# A minibinder against a VOC domain protein

The target is a VOC domain-containing protein from the Terrabacteria group: MSRATRITHVATVGIRVADQRKATEFYVGELGFEVRRDVPFGGGRWIEVAPPGATTTVALVPEGVPGGIRLATRDADADHADLRARGVDADAEVLRTGPGVPHMFAVRDPDGNDLIVVESS

The starting design is a 64-residue minibinder: SKHRVRKAIITYKPKDPKDNTLRRLEFEFSDDEDQEDYNLRLELVYEIVLIFGPRYRGVKLIEN

Predicted complex (target, then binder):
Amino acid sequence: MSRATRITHVATVGIRVADQRKATEFYVGELGFEVRRDVPFGGGRWIEVAPPGATTTVALVPEGVPGGIRLATRDADADHADLRARGVDADAEVLRTGPGVPHMFAVRDPDGNDLIVVESS
Amino acid sequence: SKHRVRKAIITYKPKDPKDNTLRRLEFEFSDDEDQEDYNLRLELVYEIVLIFGPRYRGVKLIEN
């Protein structure tokens, strides 16, 4: 059976939260997750949490910032070409902005949910 | 740094087709944040550009 893509894992699942501090207290205090990222972003914060040792994170996305599912791939350009050839609703081009920003593109599933395919470094 | 972004501004259209107001998301970058945090935040700016899709109108990068 041929390989469908080079996607290796779900990197991040975004969920919208009303109060990032309260949400962080729940995931850390009640579920035992750890904070993996907490940086200033868009007038608020970009916060990712996950169980210890887990690869996949949950992003606690604030109001006004769009979120989605982030898929890690070993080769974004190859996946893009293959998905476009299959008629998948993927962006026309791979975004290539230069050093420090991985190659990436968006895909829509049949229900119009946004998925971001990002090359893993 | 001469090529380091200090501010990014995404301009986009609201989901409501009756709303003609262009909206903005602004992102500040610190000169003294480490390279990994800077690269992550810049990556996130472009991920948001992609998610806006047809609603995207532009990104302006202001460098030092």

The binder lays helix 1 across a patch of target strands that presents M104, F105, I116 and the charged R70. Target loops bearing F41, P66 and P102 border the site, and binder strand 2 reaches the F41 loop. All structures and outcomes here are computed rather than measured, so each verdict on binding is a prediction.

## The target's P66 and F41 loops

If D37E and F52I are introduced, the prediction is essentially no change in binding. The longer glutamate reaches target V39, where the aspartate had no consistent partner, and isoleucine replaces the ring against target P66. Binder R41 also settles against target P40. None of this adds up to a gain, and the start remains the working design.

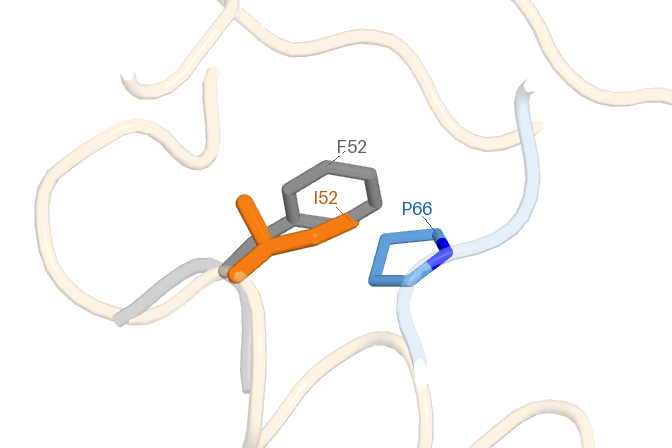
F52I beside target P66, with the old side chain gray, the new one orange and the target's residues blue. Dashes in these pictures mark polar contacts in a single prediction; only those that persist from model to model count as bonds in the text.

F27Y is predicted to be neutral for binding. Either ring rests on target F41 and G42, so the added hydroxyl seems to be tolerated without contributing. The swap is not kept.

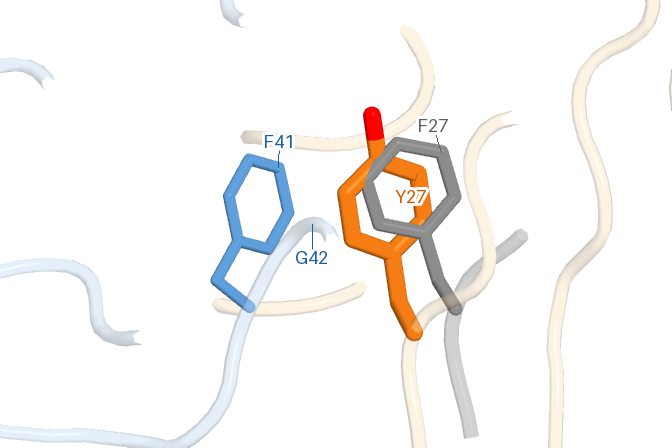
F27Y with target F41 and G42.

## The helix over the target's strands

With L50P introduced, the modelled affinity falls. The leucine nestles among target L95, M104, F105 and I116, whereas the proline variant cannot be placed reliably on the target. Proline lacks the amide hydrogen a helix needs, so it probably distorts the backbone as well as vacating a hydrophobic patch. Leucine stays.

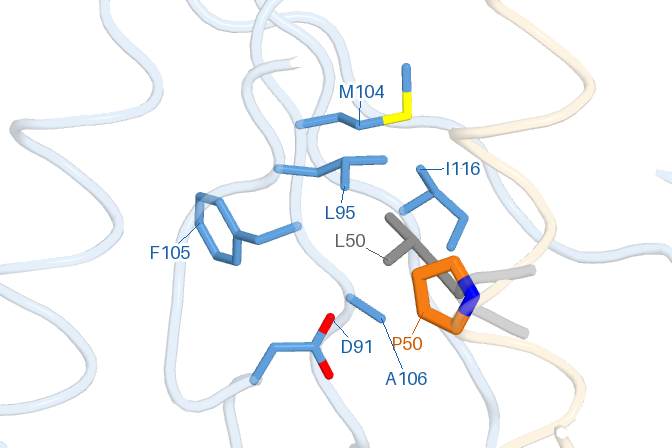
L50P laid onto the earlier design's pose, near target L95, M104, F105 and I116.

If E43Q is introduced, the predicted verdict is a large improvement. The glutamate formed a salt bridge with target R70 and lay against target P102. Glutamine keeps only the proline contact, while binder R41 moves against target P40.

Why would giving up a salt bridge help? Binder E47 already pairs with that arginine, and a second carboxylate nearby may cost more in lost hydration and charge repulsion than it returns. This variant becomes the working design.

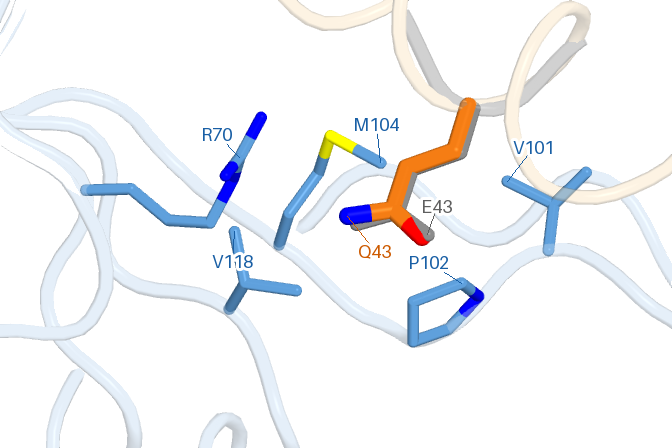
E43Q among target R70, V101, P102 and M104.

## Strand 2 and the early turns of the helix

F27W with L40Q is unfavorable for predicted binding. Tryptophan covers target F41 and G42 as phenylalanine did, but glutamine only grazes target R37, which the leucine leaned on. Either the bulkier ring or the loosened contact could be responsible, and neither swap is kept.

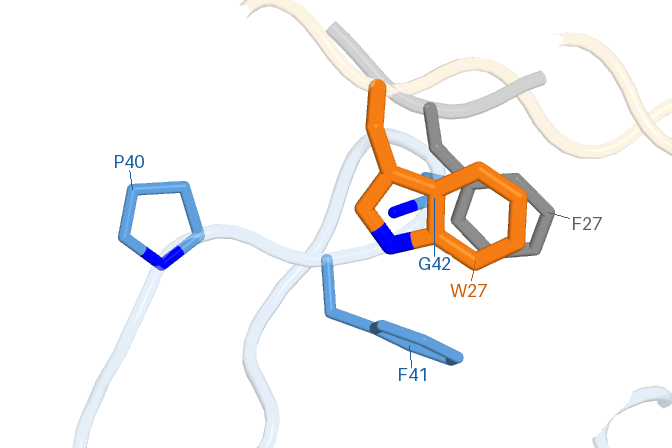
F27W beside target P40, F41 and G42.

With R41K introduced, the computed affinity rises. Both side chains donate a hydrogen bond to the backbone of target P40, but arginine lies along target V39 and P40, while lysine here lies against target F41. The slimmer side chain may fit this edge more easily while preserving the polar anchor. It joins E43Q in the working design.

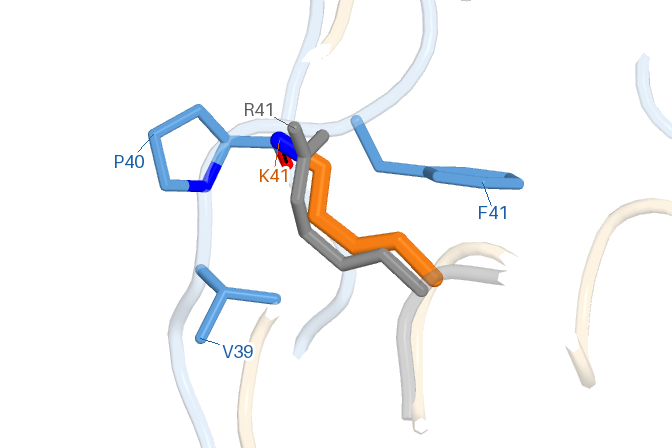
R41K alongside target V39, P40 and F41.

If Q43I is introduced, binding is expected to suffer. Isoleucine keeps target P102 and adds target V101, but binder Y46 loses touch with target M104. A β-branched, nonpolar residue may disturb its neighbors and sit poorly near target R70. Glutamine, polar yet uncharged, stays.

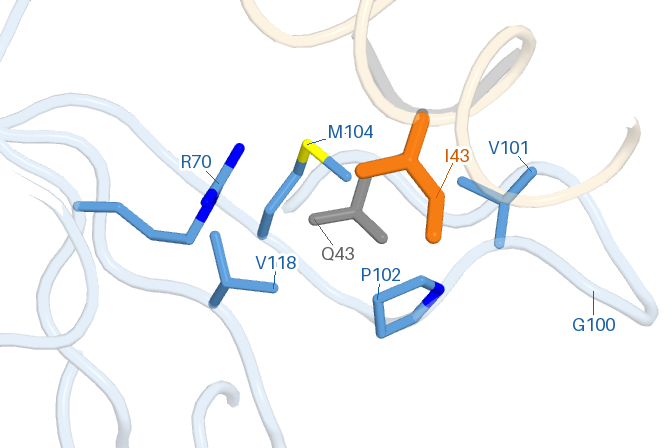
Q43I among target R70, V101, P102 and M104.

L40E is predicted to be unfavorable. Leucine's side-chain contact with target R37 gives way to a hydrogen bond involving backbone, rather than the salt bridge one might expect. Strand 2 makes new contacts, with binder L25 meeting target F41 and V65, and binder E26 pairing backbone to backbone with target G42. However, binder F27 leaves that glycine, and binder K41 loses both its hydrogen bond to target P40 and its contact with target F41. The losses apparently outweigh the gains, and the swap is dropped.

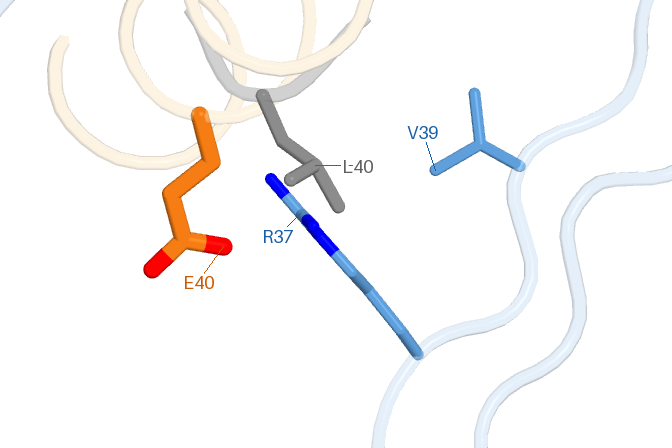
L40E near target R37 and V39.

## Around the target's V65 and P66

With Q43E and I48T introduced, the modelled affinity falls sharply. The restored glutamate touches target P102, this time without a salt bridge. Binder I48 spanned target F41, V65 and P66, and threonine reaches only the proline. Binder V45 also parts from target F41, and binder I51 from target G67 and D114.

Glutamate has already fared much worse than glutamine at this position, so the threonine's share is uncertain, although a smaller, polar residue plausibly suits this greasy surface less well. The working design is unchanged.

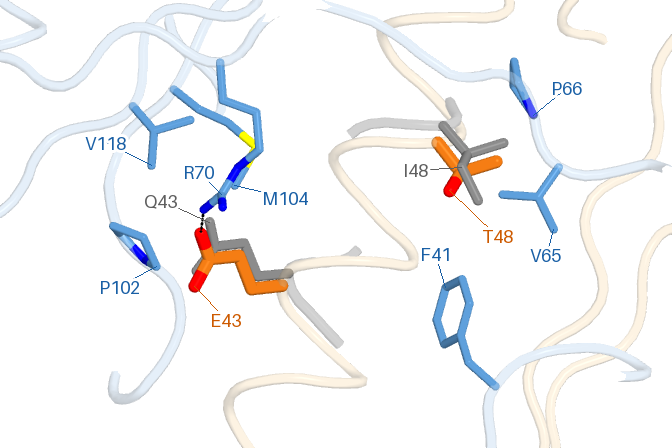
Q43E and I48T with target F41, V65, P66, R70 and P102.

If I51Y and F52D are introduced, the prediction is impaired binding. Tyrosine retains isoleucine's contacts with target P66, G67, D114 and I116 and adds a hydrogen bond to the glycine's backbone, while aspartate still meets target P66. The contacts do not explain the loss. Crowding by the ring or a charge against the proline might, and the pair is set aside.

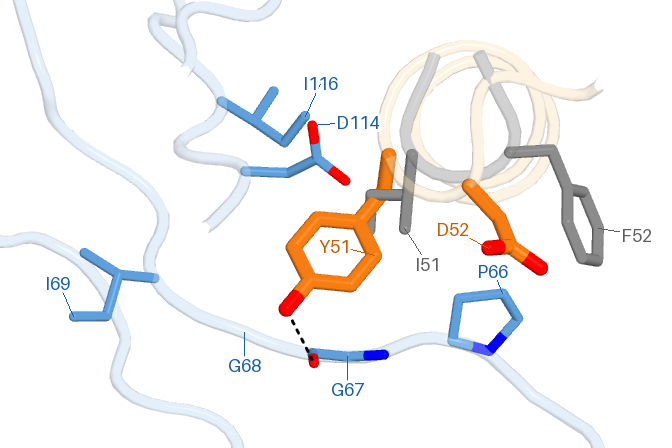
I51Y and F52D near target P66, G67, D114 and I116.

L25Y with Y46F is unfavorable for computed binding. Binder L25 only brushed target G64 and P66, whereas tyrosine lies along target G64, V65 and P66 and hydrogen-bonds to the glycine's backbone. Binder F46 keeps the old contacts with target L95, T97 and M104. Binder I48 loses target V65, so the new tyrosine may compete with the helix for this loop, but this variant alone cannot separate the swaps. Neither is carried forward.

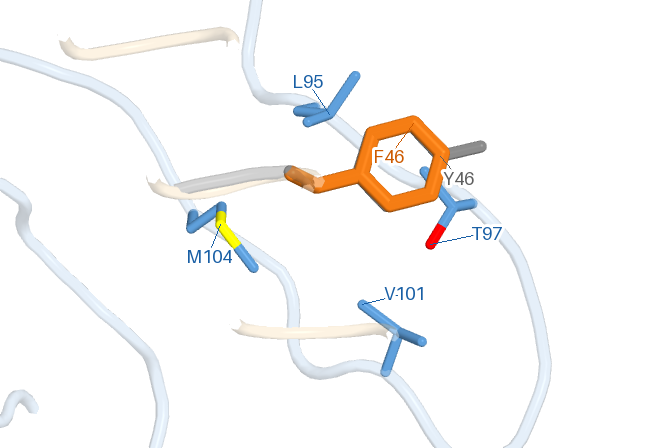
Y46F against target L95, T97, V101 and M104.

## The binder's loops and the target's L95 patch

With D34P and Y56V introduced, the predicted affinity rises. Both sit in binder loops and have no lasting contact with the target before or after. The only interface change is that binder I51 leaves target G67, which hardly explains a gain. Proline might stiffen the approach to helix 1, but the credit belongs to the pair, and both enter the working design.

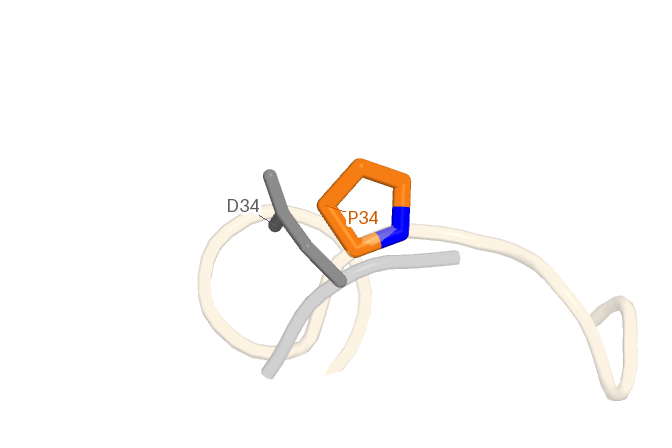
D34P, with no target residue close enough to be drawn.

If Y46L is introduced, the expected result is little change. Leucine reaches the same target L95, T97 and M104 as tyrosine, suggesting that this patch needs nonpolar bulk more than an aromatic ring. The working design keeps its tyrosine.

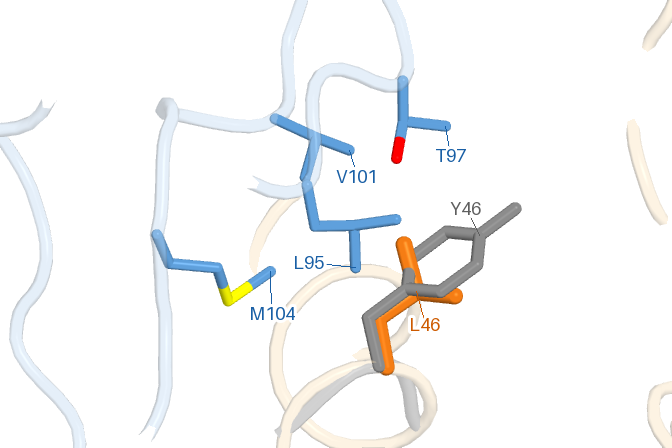
Y46L against target L95, T97, V101 and M104.

K15E is neutral for modelled binding. Neither residue in this binder loop engages the target consistently, which is presumably why a charge reversal matters so little. Lysine stays.

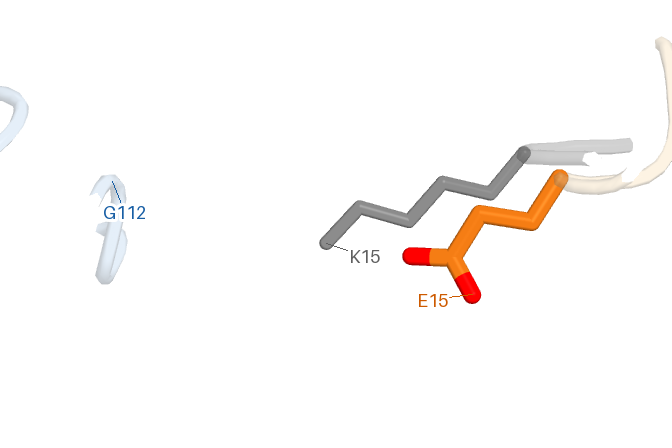
K15E with target G112.

With Y46F introduced alone, the computed affinity holds steady. The ring still meets target L95, T97 and M104, so the hydroxyl looks dispensable. This points to L25Y as the likelier liability in the earlier pair, although the binder's loops have changed since. The swap is not kept.

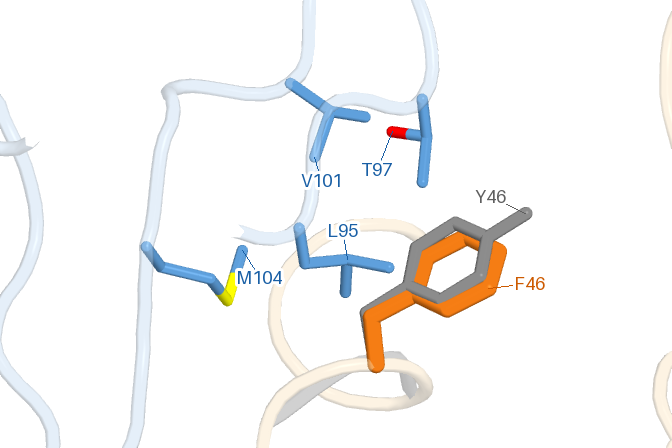
Y46F beside target L95, T97, V101 and M104.

## The middle of the helix

If V45E is introduced, the predicted verdict is severe impairment. Valine sits against the ring of target F41, and with glutamate no trustworthy binding arrangement emerges. The likely reason is that a carboxylate here would have to shed water with only a hydrophobic partner in return. Valine stays.

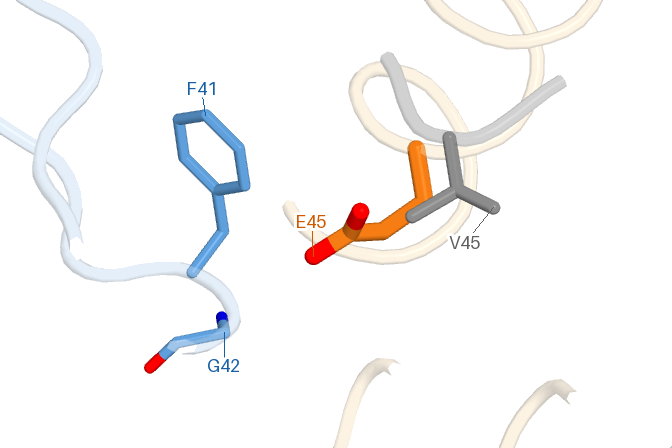
V45E near target F41 and G42.

E26Q with E47Y is predicted to be strongly unfavorable. Binder position 26 only skims target G42 either way. Binder E47 formed a salt bridge with target R70 while lying against target M104 and I116. Tyrosine instead rests on target R70 and I116 and hydrogen-bonds to the backbone of target G68. Binder L50 gains target I116, but binder K41 loses target V39 and binder I51 loses target D114.

Replacing the arginine's remaining charge partner with a bulky ring is the more plausible cause, though neither swap is tested alone. Both are dropped.

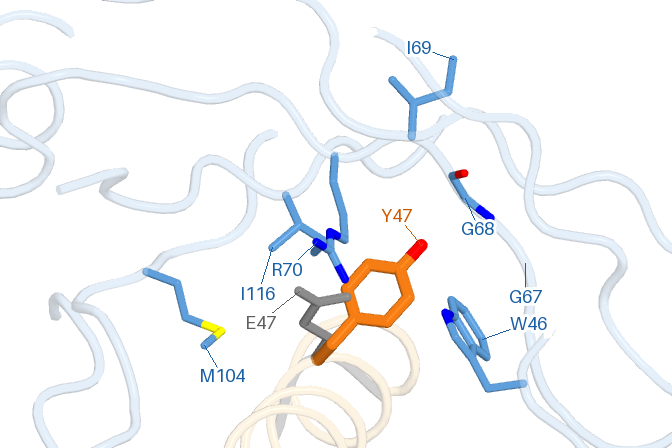
E47Y among target G68, R70, M104 and I116.

## The interface as a whole

The best design carries D34P, R41K, E43Q and Y56V, has a confidently modelled interface, and is predicted to bind far better than the start: SKHRVRKAIITYKPKDPKDNTLRRLEFEFSDDEPQEDYNLKLQLVYEIVLIFGPRVRGVKLIEN

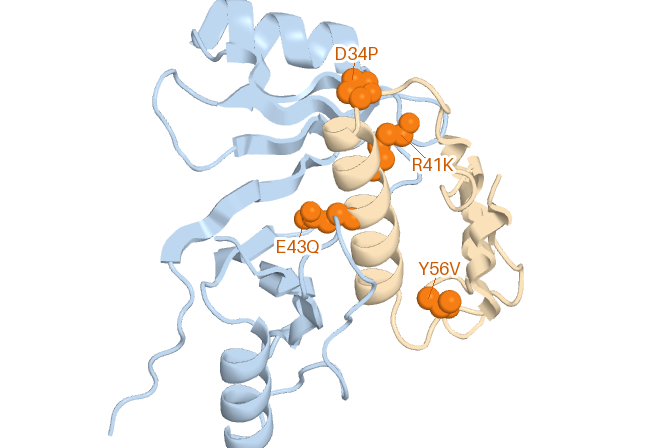
The whole final complex, with the target pale blue, the binder pale orange and the side chains that differ from the start as orange spheres.

The predictions favor a helix with a largely hydrophobic face. Binder L44, V45 and I48 gather around target F41, helped by binder F27 from strand 2. Binder L50 covers target L95, M104 and F105, and binder I51 bridges target P66 and I116. There is latitude at binder position 46, which accepts tyrosine, phenylalanine or leucine, and at 27, which accepts phenylalanine or tyrosine.

Among the binder's polar positions, the favored arrangement is a glutamate at 47 facing target R70, a neutral glutamine at 43, and a lysine at 41 reaching the backbone of target P40. Proline 34 and valine 56 are favored as a pair, away from the contact surface.

In the binder, the predictions argue against proline at 50, glutamate at 40, 43 or 45, and isoleucine at 43. More tentatively, because the evidence comes from paired swaps, they disfavor tyrosine at 25, 47 or 51 and small polar residues at 48 or 52. Extra hydrogen bonds alone are a poor guide here, since several variants gain one and still lose predicted affinity.